# Fitting a nanobody to the helices and strand edge of an acylphosphatase

A surface where helices meet a β-strand poses two chemical problems. The helices mix oily side chains with charged ones, so a binder must cover the former without stranding the latter away from water. The strand offers backbone hydrogen bonds, which demand precise alignment. A nanobody (VHH) faced such a site on acylphosphatase from Legionella pneumophila.

Target: MTKELCMRCYISGRVQGVWFRASAKKLAEQLMISGWARNLADGRVEVFACGKEDKLEEFYTWLQKGPLNARVDVCTRENLPWEDYISFDVL

Starting nanobody: EVQLVESGGGLVQPGRSLTLSCAASGFTVSTAYMGWYRQAPGKQRELVAAIYGLLADYADSVKGRFTISRDNAKNSIYLQMNSLRPEDTALYYCAKWPAGSGTGTSTGGNVYWGQGTQVTVSS

Predicted complex (target, then binder):
Amino acid sequence: MTKELCMRCYISGRVQGVWFRASAKKLAEQLMISGWARNLADGRVEVFACGKEDKLEEFYTWLQKGPLNARVDVCTRENLPWEDYISFDVL
Amino acid sequence: EVQLVESGGGLVQPGRSLTLSCAASGFTVSTAYMGWYRQAPGKQRELVAAIYGLLADYADSVKGRFTISRDNAKNSIYLQMNSLRPEDTALYYCAKWPAGSGTGTSTGGNVYWGQGTQVTVSS
């Protein structure tokens, strides 16, 4: 049985203004992942993602690169207890 | 061990088409983030197409002309290149981004590369 949990990722680089959050939402929907993504004032993207552990691994793999025009320099990940969200939202 | 073997390059006239192939081993392409880079002489390597799951993305310079695809049964990805132009001349590389797992920090950059296949578009 696949464990369900959340993760928080902070993504640094050229990651704003490149459709990062919108692309993340599309992939999250395909992977049945809920949560959100937001731009931070310091230029990072913050992602909070909840779903099955194997799907979070797939999502995390994508987050380390992002969409084609993004340049991800650093991607950090912290696992967190499950939280209920009904969708994946761009904030 | 991850291996990527490109093929399908060649010399073609402007306006023609080519299909590049990348045979992968050591991992399953269906769950991998992969793409095609190109490098013209004296230029930086640039990402022209990428595929992950049902997402495909393209550089503006090739959008509408190039199509990336995946065949899971052959464990391969492809680049269909239509309406080729002299500026498409480059060494084309298949690439795989590393998979992540667990917690911690990823600083990018451990991309797996093939040896490349040359595409030359010239009259």

All structures and binding outcomes here were predicted by computer, and none was measured. Numbering runs sequentially along each chain and follows no antibody scheme. Each trial mutated the reference, meaning the best nanobody so far, and its mutations were discarded unless the variant became the new reference.

## Trial 1: Trp97 to Asp, Ser101 to Tyr

In the binder's third loop, CDR3, Trp97 rested against target Lys65, while Ser101 grazed target Glu57 and Tyr60. Replacing them was expected to hurt, and no reliable pose emerged. Aspartate could complement lysine's charge, but probably could not replace a broad ring against its hydrocarbon stem.

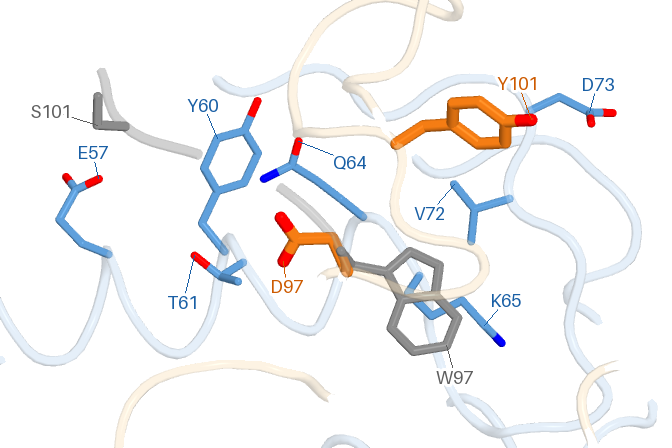
Trp97 to Asp and Ser101 to Tyr overlaid on the reference pose, with old side chains gray, new ones orange, and target residues, including Tyr60 and Lys65, blue. These views use one predicted model apiece and draw its polar contacts as dashes; only those that persist from model to model count as bonds in the text.

## Trial 2: Ser106 to Gly, Asn110 to Phe

Ser106 in CDR3 lay against target Gln64, hydrogen-bonded to it, and paired backbones with target Cys75. Asn110 had no lasting partner. By the model, the variant was much less likely to bind, and its placement was uncertain. Glycine may have loosened the paired segment, although phenylalanine could have contributed.

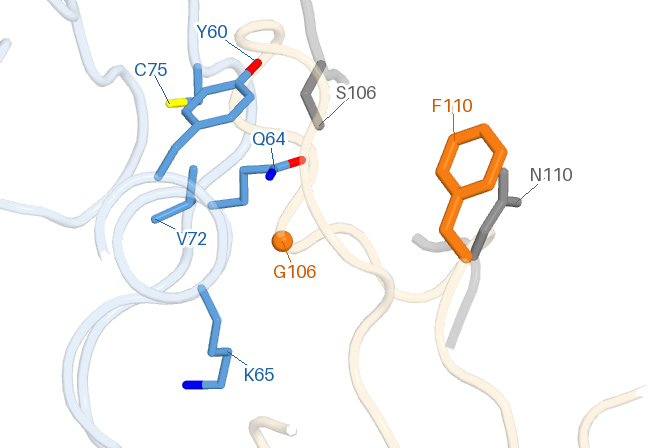
Ser106 to Gly and Asn110 to Phe overlaid on the reference pose, with target Gln64 and Cys75.

## Trial 3: Gly100 to Arg, Thr107 to Ser

The CDR3 backbone at Gly100 hydrogen-bonded to target Thr61, and Thr107 brushed target Asp73 and Val74. These mutations were predicted to be very harmful. No dependable complex formed, perhaps because arginine needed room where the loop ran close to the helix.

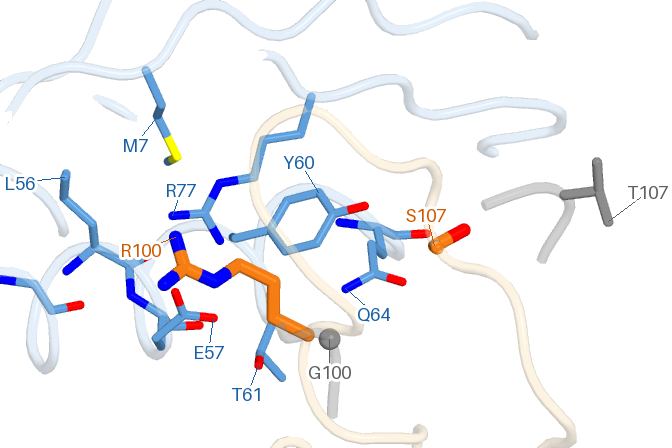
Gly100 to Arg and Thr107 to Ser overlaid on the reference pose, with target Glu57, Tyr60 and Thr61.

## Trial 4: Tyr52 to Lys, Leu55 to His, Ser101 to Tyr, Gly102 to Glu

In CDR2, Tyr52 nestled among target Leu27, Glu58, Thr61 and Trp62, and Leu55 met target Lys26 and Trp62. Beside the lightly engaged Ser101, the Gly102 backbone bonded to target Glu57 and Arg77. Predicted binding became far weaker, with no settled pose. Putting polar groups on the hydrophobic patch was one plausible cause among several.

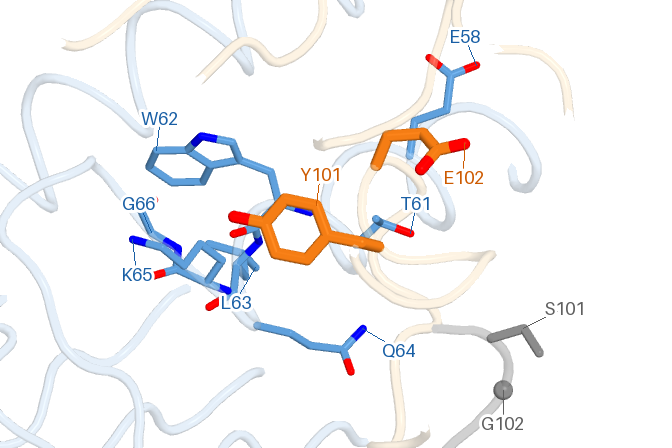
Ser101 to Tyr and Gly102 to Glu overlaid on the reference pose, with target Thr61, Gln64 and Lys65.

## Trial 5: Ser101 to Thr, Ser106 to Gly

Of these CDR3 serines, Ser101 skimmed the target helix, whereas Ser106 held target Gln64 and Cys75. The pair of mutations was expected to hurt badly. Again a variant carrying Gly106 could not be placed reliably, adding to the suspicion that flexibility there was costly.

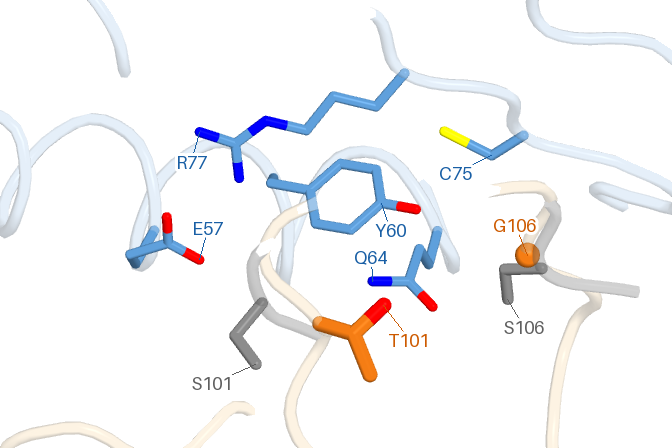
Ser101 to Thr and Ser106 to Gly, with target Tyr60, Gln64 and Cys75.

## Trial 6: Gly100 to Ser, Ser106 to Arg

Gly100 and Ser106 tied CDR3 to target Thr61, Gln64 and Cys75 through hydrogen bonds. Enlarging both made binding far less likely in the model. Crowding between loop and target was a possible reason, but there was no trustworthy pose to confirm it.

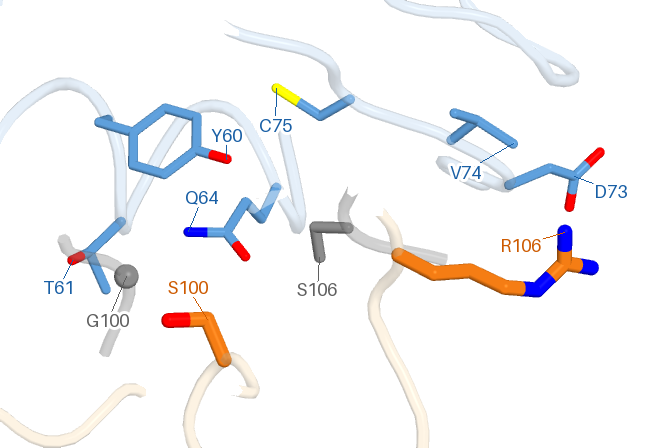
Gly100 to Ser and Ser106 to Arg, with target Thr61, Gln64 and Cys75.

## Trial 7: Thr103 to Gly, Ser106 to Gly

Thr103 leaned on Arg77 and Asn79 of the target strand, which Ser106 joined at Cys75. Removing both side chains was predicted to be highly harmful and left the complex undefined. A loop already rich in glycine probably became too expensive to order.

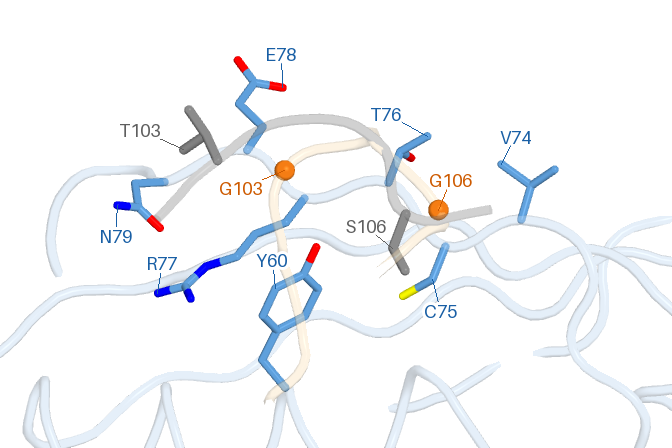
Thr103 to Gly and Ser106 to Gly overlaid on the reference pose, with target Cys75, Arg77 and Asn79.

## Trial 8: Ser101 to Trp, Thr105 to Leu

Within CDR3, Ser101 just reached target Glu57 and Tyr60, and Thr105 sat against target Thr76. The bulkier variant was predicted to bind much more weakly and found no clear position. Tryptophan may not have fitted, or leucine may have suited an extended backbone less well than β-branched threonine.

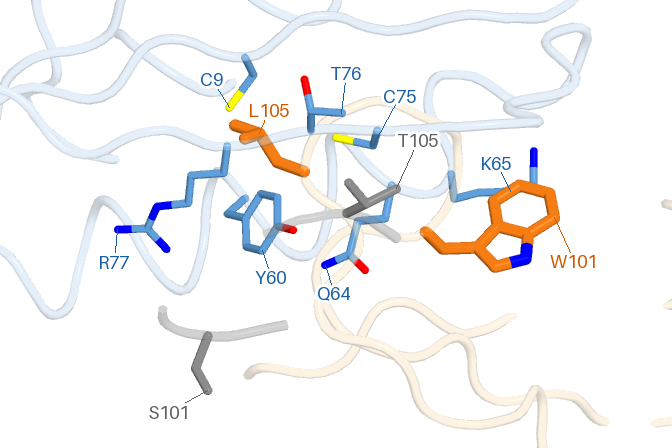
Ser101 to Trp and Thr105 to Leu overlaid on the reference pose, with target Tyr60 and Thr76.

## Trial 9: Asp57 to Glu, Val111 to Ala

Asp57 in CDR2 touched target Leu68 and hydrogen-bonded to its backbone, while Val111 in CDR3 made no persistent contact. Together the mutations were expected to help, and the variant became the reference.

Binder Glu57 kept those interactions and also reached target Pro67, plausibly through its extra methylene. Elsewhere, Gly108 paired backbones with target Asp73, and Ser106 lost its packing against target Gln64 but kept the hydrogen bond. An indirect contribution from Ala111 could not be excluded.

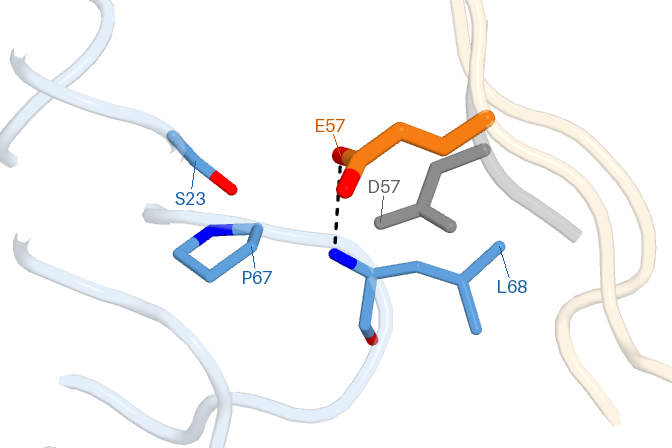
Asp57 to Glu, with target Ser23, Pro67 and Leu68.

## Trial 10: Tyr33 to Leu, Leu54 to Phe

Tyr33 in CDR1 covered target Trp62, Lys65 and Gly66, bonding to the Gly66 backbone. Leu54 in CDR2 engaged target Gln30 through packing and a backbone hydrogen bond. The model judged the variant much less likely to bind and gave no firm pose. Leucine lacks tyrosine's flat ring and hydroxyl, either of which may have mattered.

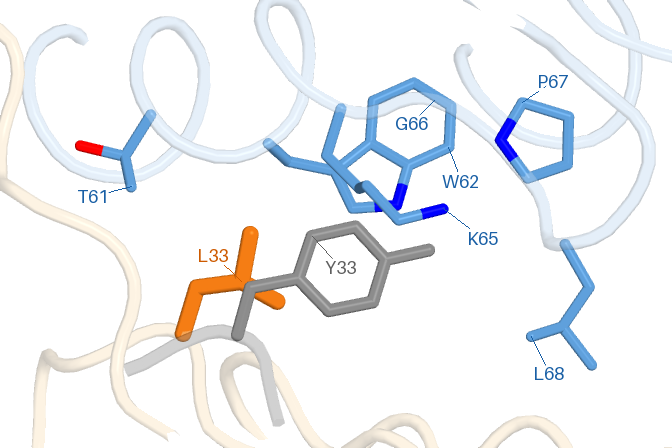
Tyr33 to Leu, with target Trp62, Lys65 and Gly66.

## Trial 11: Ser106 to Val, Gly108 to Ala

These CDR3 residues paired with the target backbone at Cys75 and Asp73, respectively, and Ser106 also bonded to target Gln64. Mutating both was expected to hurt severely. No reliable pose remained, and since both replacements could in principle keep the backbone bonds, the cause was unclear.

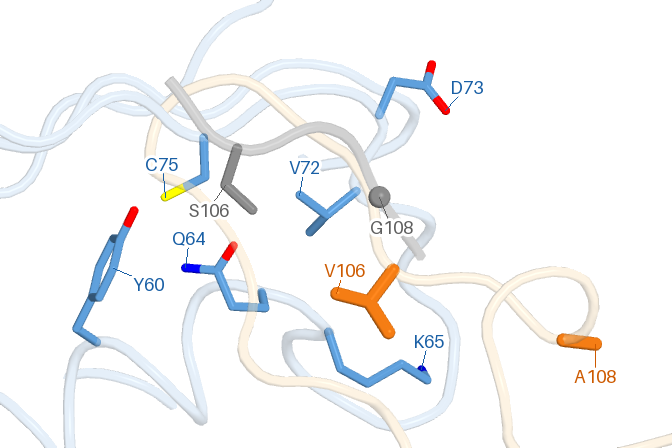
Ser106 to Val and Gly108 to Ala overlaid on the reference pose, with target Gln64, Asp73 and Cys75.

## Trial 12: Leu55 to Arg, Tyr58 to His, Ser106 to Ala, Thr107 to Val

Leu55 lay against target Lys26 and Leu27, and Ser106 bonded to target Gln64 and Cys75. Tyr58 only grazed target Leu68, as Thr107 did the target strand. The combination was predicted to be very harmful, with no convincing complex. Arginine may have brought unwelcome positive charge near target Lys26, though its effect was not isolated.

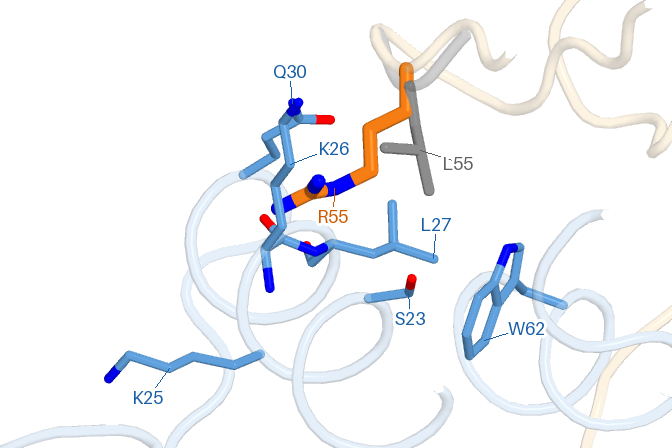
Leu55 to Arg overlaid on the reference pose, with target Lys26, Leu27 and Trp62.

## Trial 13: Ala50 to Val, Gly53 to Leu, Ser101 to Thr, Ser106 to Ala

In CDR2, Ala50 scarcely reached target Leu68 and Gly53 had no stable partner. In CDR3, Ser101 brushed target Tyr60 and Ser106 bonded to target Gln64 and Cys75. This variant was predicted to bind far more tightly and became the reference.

The pose shifted. Val50 pressed on target Leu68, and Leu53 met target Leu27, Leu31 and Glu58. Thr101 settled against target Gln64 and Val72 through Val74, bonding to the Asp73 backbone, while Ala106 left the strand. Binder Glu57 gained a hydrogen bond to target Ser23, and the Pro98 and Gly100 backbones bonded to target Lys65, which Trp97 released. Added hydrophobic coverage may have outweighed the lost contacts, but no single mutation could be credited.

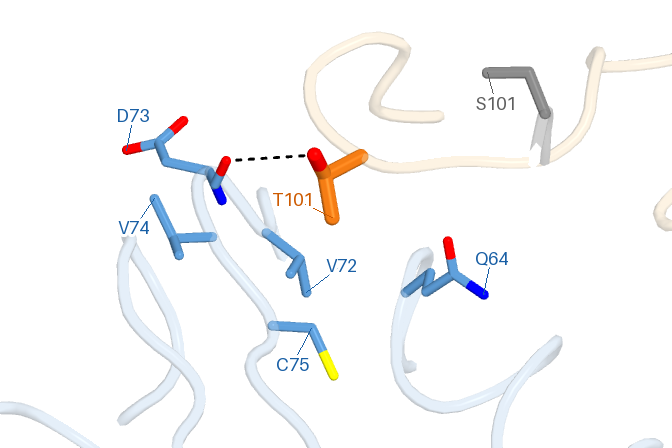
Ser101 to Thr, with the old binder overlaid on the new pose beside target Gln64, Val72, Asp73 and Val74.

## Trial 14: Tyr52 to Pro, Leu53 to Tyr, Ala99 to Leu, Thr103 to Ser

Tyr52 and Leu53 covered the target patch around Leu27 and Glu58. Ala99 skimmed target Lys65, to which Thr103 hydrogen-bonded. Much weaker binding was predicted, and the placement became uncertain. Proline removed an aromatic ring and a backbone amide hydrogen, so disruption of CDR2 seemed a likely contributor.

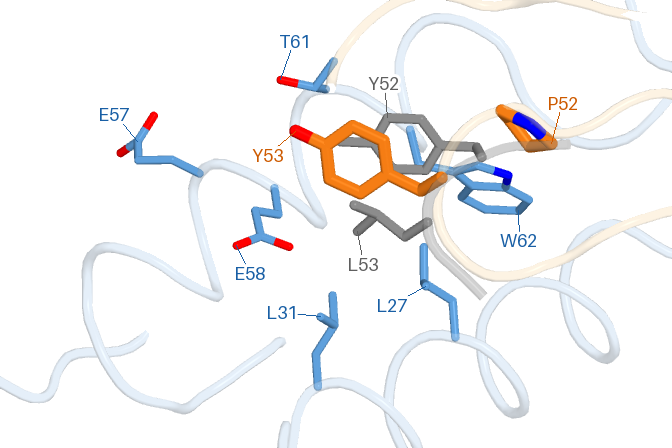
Tyr52 to Pro and Leu53 to Tyr, with target Leu27, Leu31, Glu58 and Trp62.

## Trial 15: Val50 to Ala, Asn110 to Phe

Val50 rested on target Leu68, while Asn110 had no regular contact. The two mutations were expected to hurt greatly. Ala50 hardly reached that leucine, and Phe110 found no partner. As the pose moved, Trp97 regained target Lys65, but the binder's backbone bonds to target Gln30 and Lys65 disappeared. Lost packing at position 50 was a reasonable suspect.

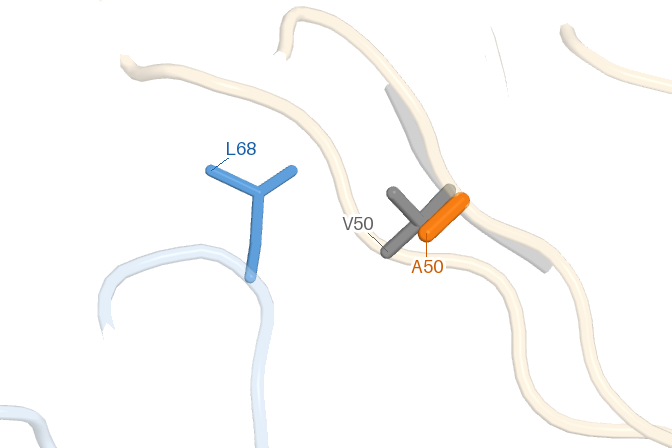
Val50 to Ala, with target Leu68.

## Trial 16: Tyr33 to Trp, Thr105 to Lys

Tyr33 lay on target Trp62 and Lys65 and bonded to the target backbone at Gly66, as Thr105 now did at Leu68. Binding became far less likely, by the model, and no secure pose emerged. With both leucine and tryptophan in unfavorable variants, tyrosine's particular shape and hydroxyl may have mattered, though neither was tested alone.

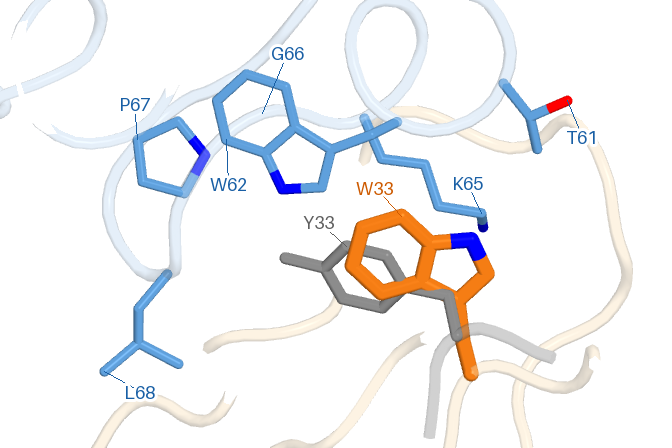
Tyr33 to Trp, with target Trp62, Lys65 and Gly66.

## Trial 17: Ser30 to Arg, Thr31 to Ser

Neither CDR1 residue consistently touched the target. The mutations were predicted to be harmless but brought no clear gain, so the reference stayed. Ser31 remained unengaged, while Arg30 formed a salt bridge with target Glu58 and approached target Lys55. Attraction and repulsion may have roughly cancelled.

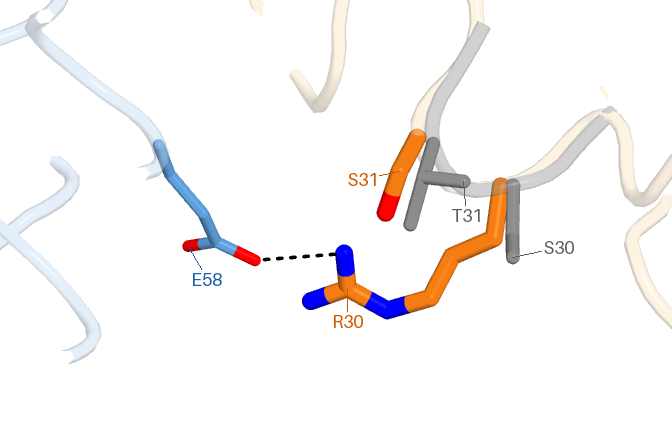
Ser30 to Arg and Thr31 to Ser, with target Glu58.

## Trial 18: Gly108 to Ala, Asn110 to Phe

In this reference, neither CDR3 residue held a lasting contact. Changing them was predicted to be helpful, and both mutations were carried forward.

The pose shifted, with Ala108 lying against target Asp73 and pairing with its backbone, while Phe110 stayed unengaged. Trp97, Ala99 and Gly100 picked up target Lys65, Thr61 and Gln64, respectively, although hydrogen bonds from binder Leu54, Glu57 and Pro98 were lost. Alanine may have steadied the strand pairing in this version of the loop. Both mutations had appeared in unfavorable variants, so the accompanying sequence evidently mattered.

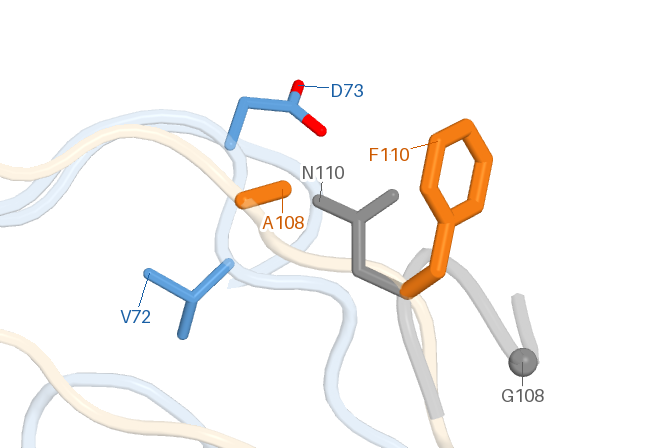
Gly108 to Ala and Asn110 to Phe, with the old binder overlaid on the new pose beside target Val72 and Asp73.

## Trial 19: Ala32 to Ser, Val50 to Ala, Ala56 to Pro, Ala106 to Val

Ala32 in CDR1 and Ala56 in CDR2 lacked steady partners. Val50 touched target Leu68, and Ala106 met target Gln64 while pairing backbones with target Cys75. The variant was predicted to bind more weakly.

Val106 preserved alanine's contacts, and Ser32 and Pro56 added none. Ala50 again fell short of packing against target Leu68, and Leu55 lost target Trp62, suggesting that thinner CDR2 packing was responsible.

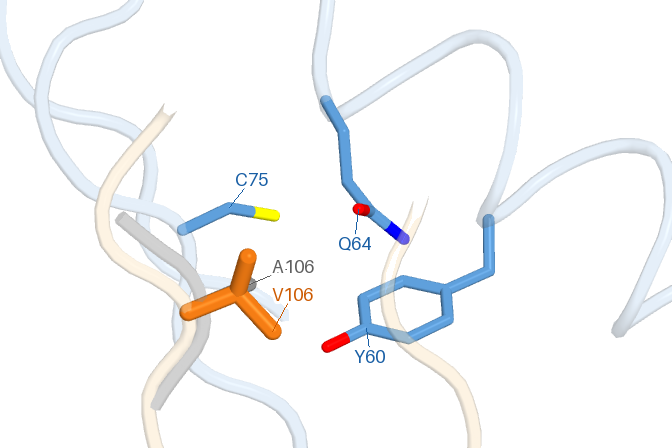
Ala106 to Val, with target Tyr60, Gln64 and Cys75.

## What the predictions favored

The best design came from trial 18 and was predicted to bind far more tightly than the starting nanobody. It carried Val50, Leu53, Glu57, Thr101, Ala106, Ala108, Phe110 and Ala111.

Final nanobody: EVQLVESGGGLVQPGRSLTLSCAASGFTVSTAYMGWYRQAPGKQRELVAVIYLLLAEYADSVKGRFTISRDNAKNSIYLQMNSLRPEDTALYYCAKWPAGTGTGTATAGFAYWGQGTQVTVSS

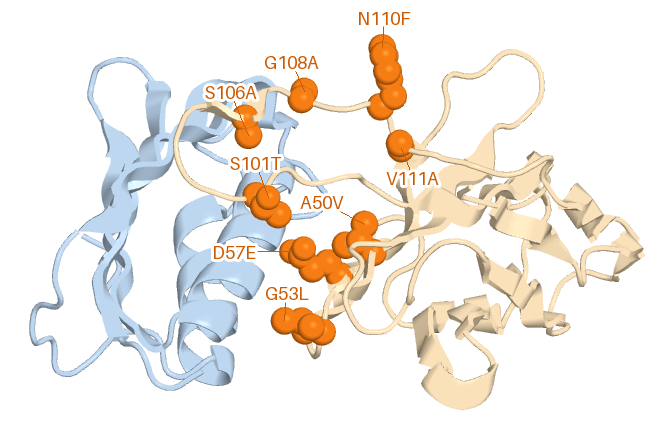
The final complex, with the target pale blue, the binder pale orange, and side chains that differ from the start as orange spheres.

On the helices, the predictions favored tyrosines at binder positions 33 and 52, which covered target Trp62 while hydrogen-bonding to the target backbone. Leucines at 53 to 55 extended that coverage around target Leu27, and Trp97 lay against target Lys65. Target Leu68 was best served by binder Leu47, Val50 and Glu57, which combined aliphatic packing with a hydrogen bond to its backbone.

Along the strand, the predictions favored a CDR3 of small residues, with Gly104, Ala106 and Ala108 pairing with target Arg77, Cys75 and Asp73, and threonines at 103 and 105 packing alongside.

Because mutations always came in groups, the warnings were tentative. The predictions argued against replacing either tyrosine, shrinking Val50, putting polar or charged residues at 55, adding bulk at 100, or placing large aromatics at 101 or glycine at 106.